# Reading the interface of a minibinder for protein B-129

The target is the uncharacterized protein B-129 from Sulfolobus spindle-shape virus 1, possibly a single domain of it: MTESDVDSGSKKYLSNHKGIFIHVTLEELKRYHQLTPEQKRLIRAIVKTLIHNPQLLDESSYLYRLLASKAISQFVCPLCLMPFSSSVSLKQHIRYTEHTKVCPVCKKEFTSTDSALDHVCKKHNICVS

The starting design is a 77-residue minibinder: SEEEEDRRKLIRNLKEALRDFFREEKRILDWLRKNGPFSPEGKRKVRELREAYDRFEVKVAAIVLDYLEKEEERRRQ

Backbone model:
Amino acid sequence: MTESDVDSGSKKYLSNHKGIFIHVTLEELKRYHQLTPEQKRLIRAIVKTLIHNPQLLDESSYLYRLLASKAISQFVCPLCLMPFSSSVSLKQHIRYTEHTKVCPVCKKEFTSTDSALDHVCKKHNICVS
Amino acid sequence: SEEEEDRRKLIRNLKEALRDFFREEKRILDWLRKNGPFSPEGKRKVRELREAYDRFEVKVAAIVLDYLEKEEERRRQ
Repeated sequence: MTESDVDSGSKKYLSNHKGIFIHVTLEELKRYHQLTPEQKRLIRAIVKTLIHNPQLLDESSYLYRLLASKAISQFVCPLCLMPFSSSVSLKQHIRYTEHTKVCPVCKKEFTSTDSALDHVCKKHNICVS
Repeated sequence: SEEEEDRRKLIRNLKEALRDFFREEKRILDWLRKNGPFSPEGKRKVRELREAYDRFEVKVAAIVLDYLEKEEERRRQ
């Protein structure tokens, strides 16, 4: 590390916080540390979704609906956003319910529920458990 | 409505956090593109990128949990 400009002014101070824009507090860190594994999985999914689909924050209500359903249950269908009491009941719903075959995030159409779910998982990072 | 305001606040706060993360990420990636990741400085920059991602995850958690707590309070009423 050369600070060749240490002789040239205020930039010579090693306490500079250059390039740090995303800040967290100690309270936020403690709160995060106390999350359940399921809560962390939700947060990680949202983080990946936001990074890969920043436009979602501008034009889509999908995020609101997903979060509202997640407040009821961790087991939520990515296509219709209905919450379920268990992984088993969610999987039964997916297996036996005919969904619209349109991605609720980007509105792409698919020929099957399985291809729509695969798309939402791979493109939007919102996966069936 | 109060519900609508909570939704707008959630989106506003997520937009701000994502913008801050992308600013930090871009600066780090621009440095790495010019200087490479293999020197001691490069390895430190890679670590800085990981730390920025971790801070973003913590911030998103705080924002989302605040929203979910308000939704839960509304449902109980």

The binder lays two helices across the target. Helix 1 meets a target loop around F21 and I22 and a helical surface carrying L50, I51, L57 and Y64. Helix 2 covers target Y32, I43 and V47, with salt bridges to E28, R31 and R44.

Each step tests replacements against the baseline, the best design so far. All structures and binding effects here are computed, and only experiments could confirm them.

## 1. I11->F and R55->W

This pair is predicted to weaken binding. On helix 1, binder position 11 shifts from target L57 to S60 and L63. On helix 2, tryptophan reaches more of the target but loses the hydrogen bond from R55 to the backbone of target I22. That loss may matter, though either replacement could be responsible. Neither is kept.

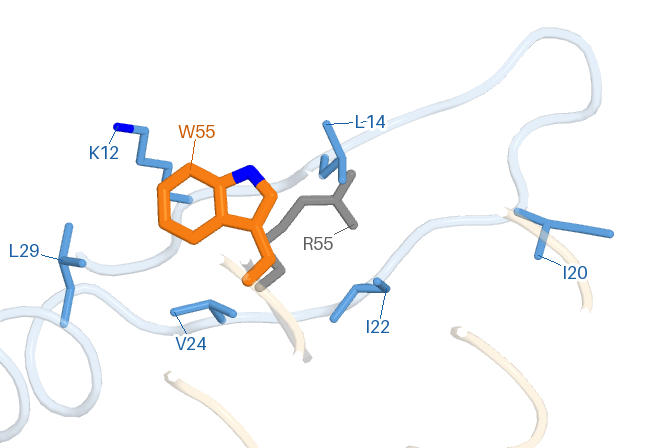
R55->W near target I22, V24 and L29, with the old side chain gray, the new one orange and target residues blue. Only one of the repeated predictions is pictured each time, with dashes for its possible hydrogen bonds; only those that persist from model to model count as bonds in the text.

## 2. K59->N and A61->V

Computed binding goes down sharply, and both helix 2 replacements are discarded. In the baseline, binder K59 pairs with target E28 and hydrogen-bonds to the H23 backbone, while binder A61 nestles against target Y32 and I43. The variant cannot be placed reliably on the target, so its new contacts are unknown.

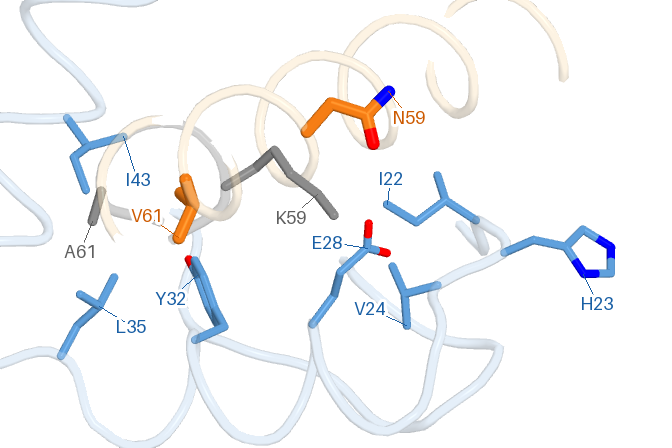
A61->V and K59->N with target H23, E28, Y32 and I43.

## 3. K15->W and E41->K

Predicted binding is essentially unchanged, so the baseline stays. Tryptophan on helix 1 still touches target L57 but gives up the salt bridge to D58, suggesting that this charge pair is dispensable. Binder position 41, on helix 2, makes no lasting contact in either form.

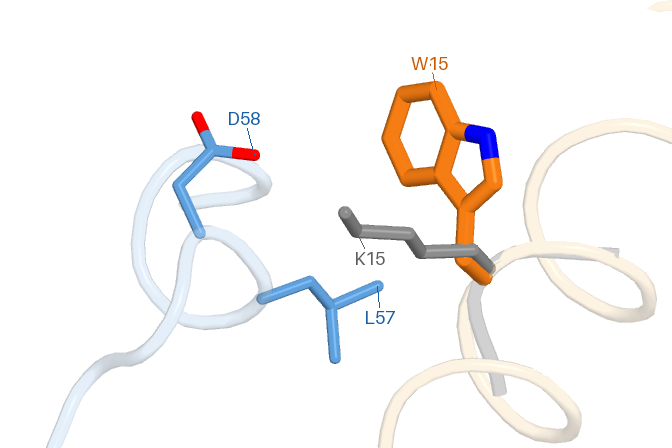
K15->W beside target L57 and D58.

## 4. L10->M, R23->F and E57->V

Together these are expected to neither help nor hurt, and they are not kept. Binder positions 10 and 23 retain their target partners, L67 and F21. On helix 2, valine loses glutamate's hydrogen bond to target Y32 and salt bridge to R44, yet rests against both. Nonpolar contact may offset the missing polar bonds.

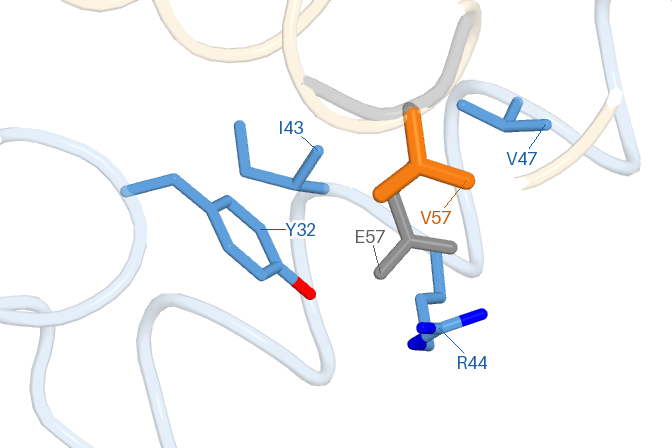
E57->V among target Y32, R44 and V47.

## 5. R27->L and V60->W

Computed binding holds about level. Leucine on helix 1 touches target F21 as well as G19, and tryptophan on helix 2 extends beyond target V47 to I43, I46 and A68. Meanwhile binder L14 and L18 lose touch with target L50 and I51, respectively, perhaps cancelling any gain. The baseline stands.

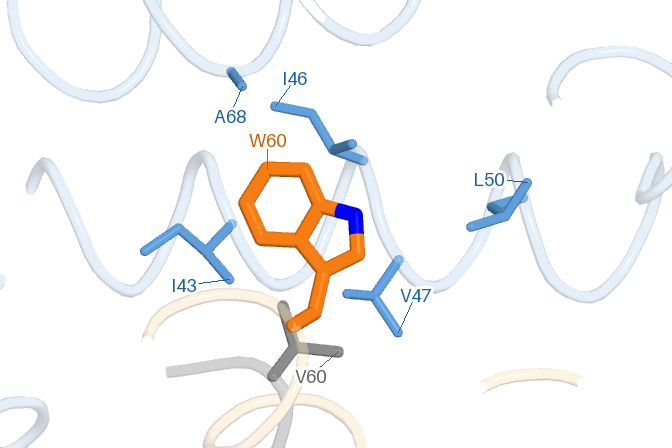
V60->W with target I43, I46, V47 and A68.

## 6. E41->Y and E69->D

These helix 2 replacements leave predicted binding much the same and are set aside. Binder position 41 still has no steady partner. Aspartate is shorter than glutamate but carries the same charge, and it preserves the salt bridge to target R31.

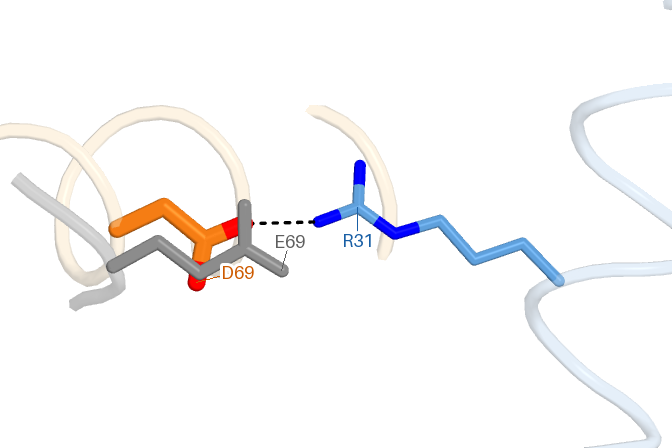
E69->D beside target R31.

## 7. R23->V and R75->Y

The variant is predicted to bind about as tightly as the baseline, which remains. Valine keeps the contact with target F21. Near the end of helix 2, tyrosine settles against target I72, which arginine only grazed, with no evident net benefit.

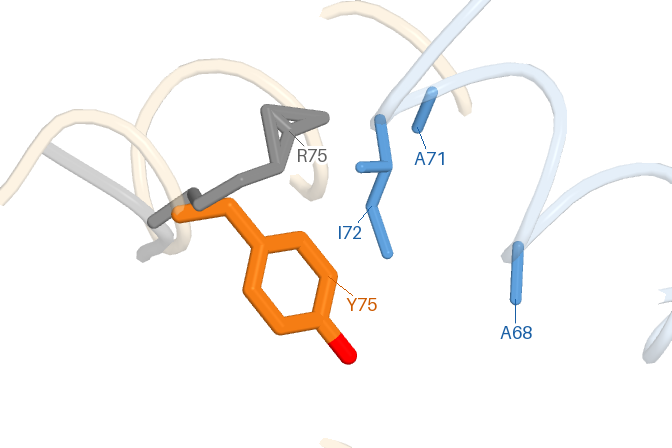
R75->Y near target A68, A71 and I72.

## 8. R27->E and F38->Y

No real change in binding is predicted, and neither is retained. Binder position 27 trades target G19 for F21, while position 38, in the loop between the binder's helices, has no persistent target contact before or after.

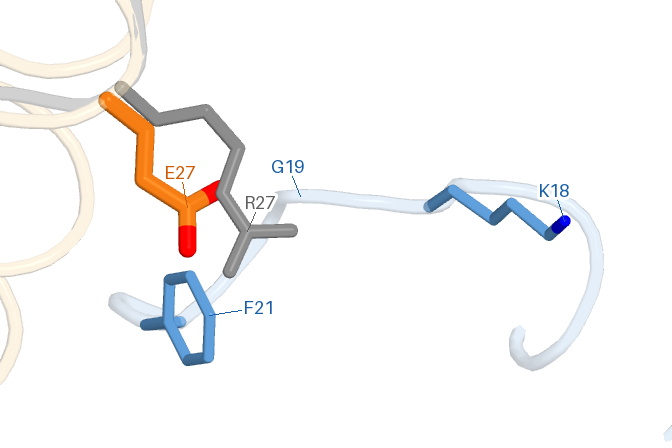
R27->E with target K18, G19 and F21.

## 9. L18->N and A61->V

Predicted binding is greatly reduced, so the pair is dropped. Binder L18 on helix 1 sits against target L50, I51 and P54, a nonpolar patch that the polar asparagine hardly reaches. Valine at 61 adds target L35 to Y32 and I43, but its branched side chain may crowd a space suited to alanine. Either change could account for the decline.

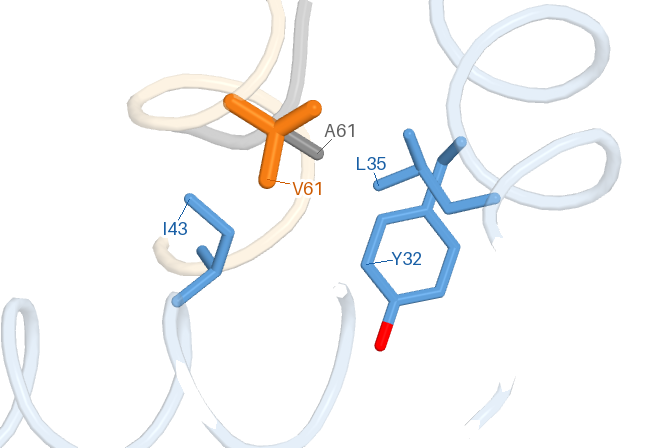
A61->V with target Y32, L35 and I43.

## 10. R7->E and K59->Y

Computed binding scarcely moves, and the baseline is unchanged. Binder position 7, early in helix 1, stays against target Y64. Tyrosine at 59 touches target E28 without lysine's salt bridge or backbone hydrogen bond. Lysine therefore seems replaceable, which points to valine at 61, or asparagine specifically at 59, as the problem in step 2.

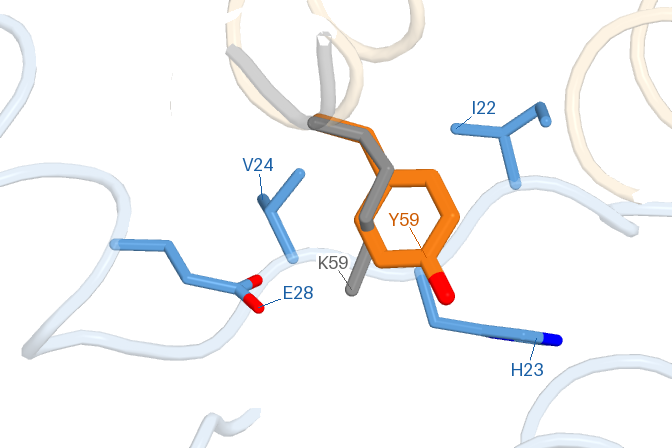
K59->Y near target I22, H23, V24 and E28.

## 11. L10->M, E24->G and A61->L

This combination is expected to hurt binding severely and is rejected. Methionine only brushes target L67. Glycine removes the side chain through which binder E24, on helix 1, hydrogen-bonds to the backbone of target F21 and I22, and it may also destabilize the helix. Leucine at 61 reaches target L35, as valine did, so crowding is again plausible.

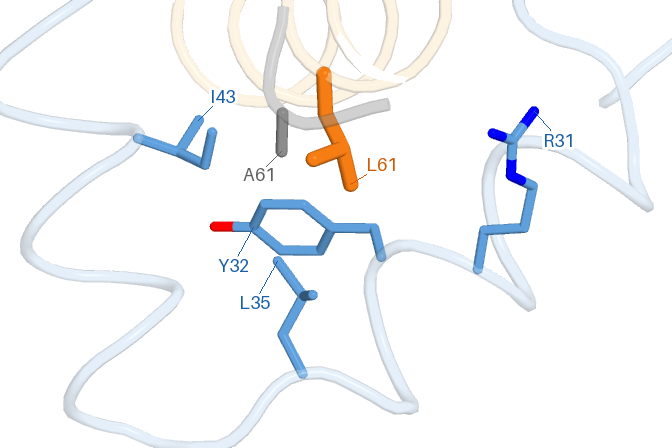
A61->L among target R31, Y32, L35 and I43.

## 12. R27->F and L65->F

Predicted binding is slightly improved, and this design becomes the baseline. Binder F27 lies against target K18 as well as G19. On helix 2, position 65 leaves target R31, keeps L35 and gains Q39 and I43. Broad aromatic rings may cover these surfaces better, although their separate contributions are unknown.

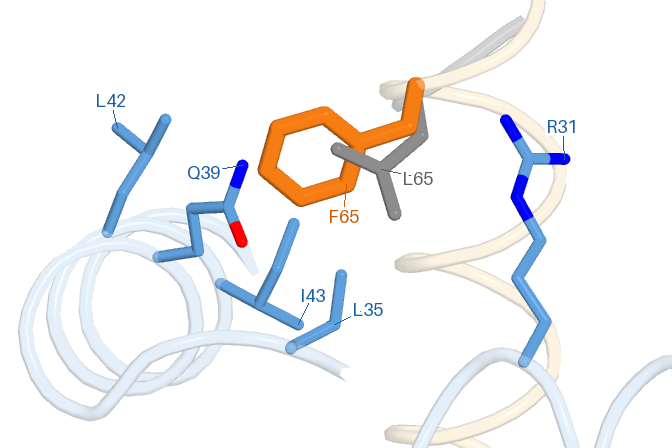
L65->F with target R31, L35, Q39 and I43.

## 13. R7->Q and F27->E

These replacements are predicted to strengthen binding, and both join F65 in the baseline. Binder Q7 keeps the contact with target Y64 and adds a backbone hydrogen bond with it. Binder position 27 moves from target K18 and G19 to F21. The new bond may contribute, but this step cannot separate the two effects.

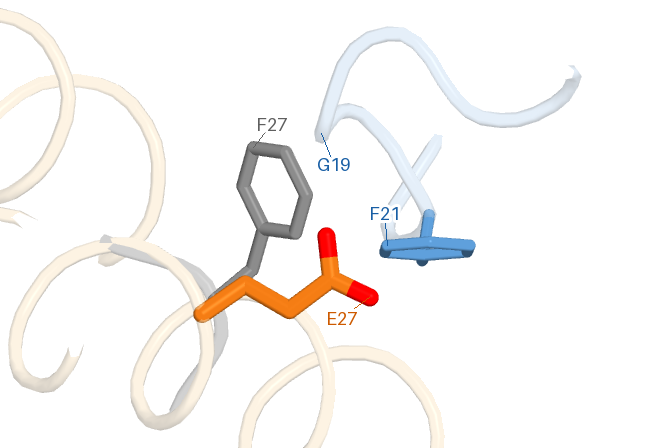
F27->E near target G19 and F21, with the old binder overlaid on the new pose.

## 14. E24->I, V58->N and E69->D

The variant is predicted to bind far more weakly and is discarded. Isoleucine still touches the target loop, but its side chain cannot hydrogen-bond to the backbone of F21 and I22. On helix 2, asparagine at 58 keeps target V24 and Y32 but loses E28 and L29. Binder D69 now misses target R31, unlike in step 6. Any of these losses could contribute.

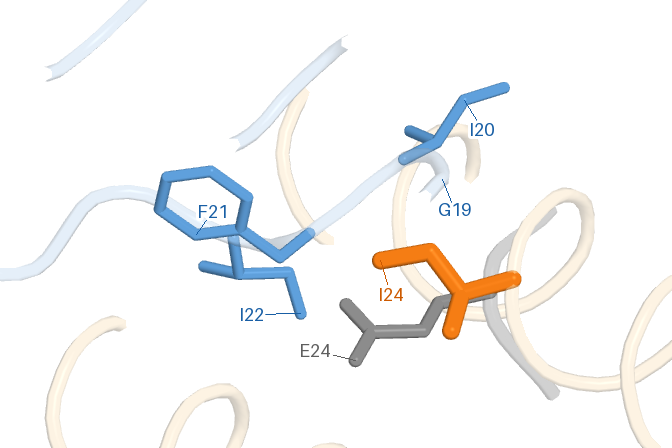
E24->I beside target I20, F21 and I22.

## 15. Q7->N and L18->D

Computed binding goes down, so the baseline holds. Asparagine at 7 preserves the interactions with target Y64, whereas aspartate at 18 leaves target L50, I51 and P54 for L57. Position 18 is the likelier cause, since burying a charge against nonpolar groups is costly, and step 9 fits a preference for a hydrophobic residue here.

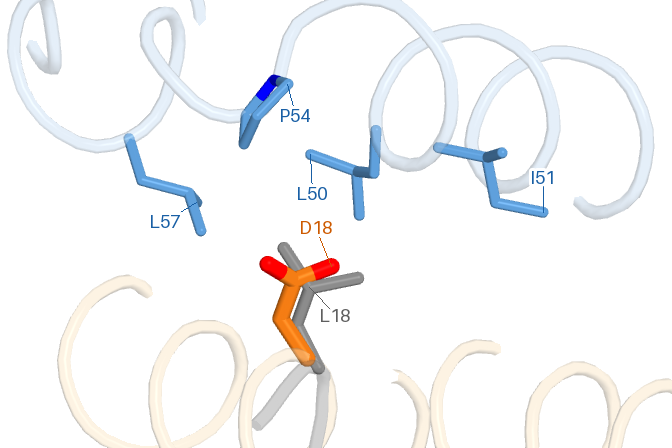
L18->D with target L50, I51, P54 and L57.

## 16. E3->K, Q7->R and E27->F

This set is expected to help slightly and is carried forward. Binder R7 retains the backbone hydrogen bond with target Y64, so that bond does not require glutamine. Binder F27 covers target K18 and G19 in addition to F21.

The new baseline differs from that of step 12 only by E3->K, near the start of helix 1. Neither residue there holds a steady target contact in this step, so direct contacts do not explain its apparent advantage.

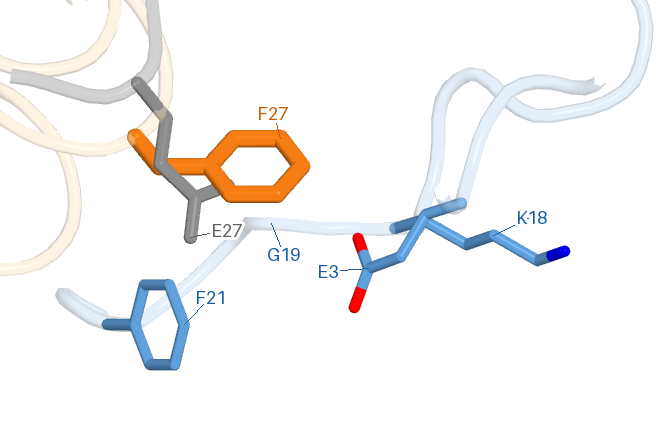
E27->F near target K18, G19 and F21.

## 17. R8->V, L10->K and I11->F

Predicted binding is strongly reduced, and none of these helix 1 replacements is kept. Binder position 8 loses a glancing touch with target Y64, and lysine at 10 gives up leucine's contact with the same ring. Phenylalanine at 11 adds target L63 to L57, S60 and Y64. Lost nonpolar contact at 10 may be costly, as may extra bulk at 11, which also featured in step 1.

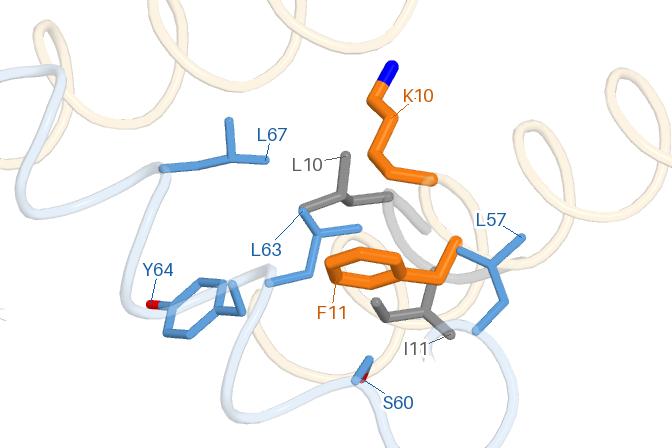
I11->F and L10->K with target L57, S60, L63 and Y64.

## What this target wants from a binder

The best design, from step 16, carries E3->K, R27->F and L65->F relative to the start: SEKEEDRRKLIRNLKEALRDFFREEKFILDWLRKNGPFSPEGKRKVRELREAYDRFEVKVAAIVFDYLEKEEERRRQ

It is predicted to bind much more tightly than the starting design, and its interface is modelled with confidence.

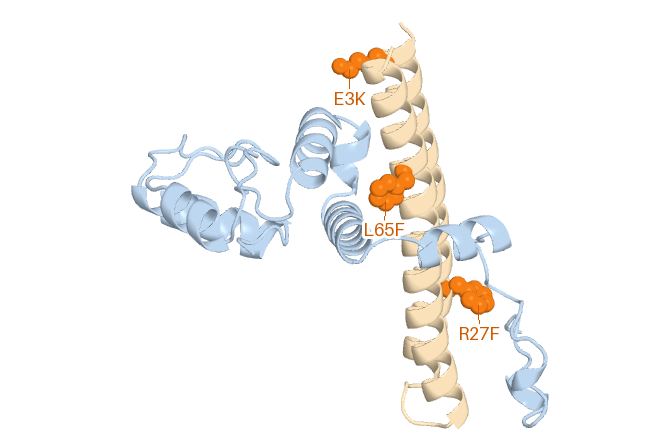
The whole final complex, with the target pale blue, the binder pale orange and side chains that differ from the start as orange spheres.

The predictions favor a hydrophobic core bordered by polar anchors, though the replacements came in groups and individual preferences are inferred. On binder helix 1, they favor leucine at 18 against target L50, I51 and P54, moderately sized nonpolar residues at 10 and 11, and glutamate at 24 to hydrogen-bond with the target loop's backbone. On helix 2, they favor arginine at 55 for the same loop, valine at 58, and a small alanine at 61 against target Y32 and I43.

Phenylalanine appears to suit binder positions 65 and 27, although 27 accepts varied chemistry, and lysine at 3 seems helpful for unclear reasons. Binder positions 7, 15, 23, 57 and 60 tolerate some change, and 59 accepts tyrosine.

The changes to avoid, on these predictions, are polar residues at binder positions 18 and 58, lysine at 10, extra bulk at 11 or 61, and loss of the hydrogen bonds from 24 and 55. Touching more of the target does not by itself improve computed binding.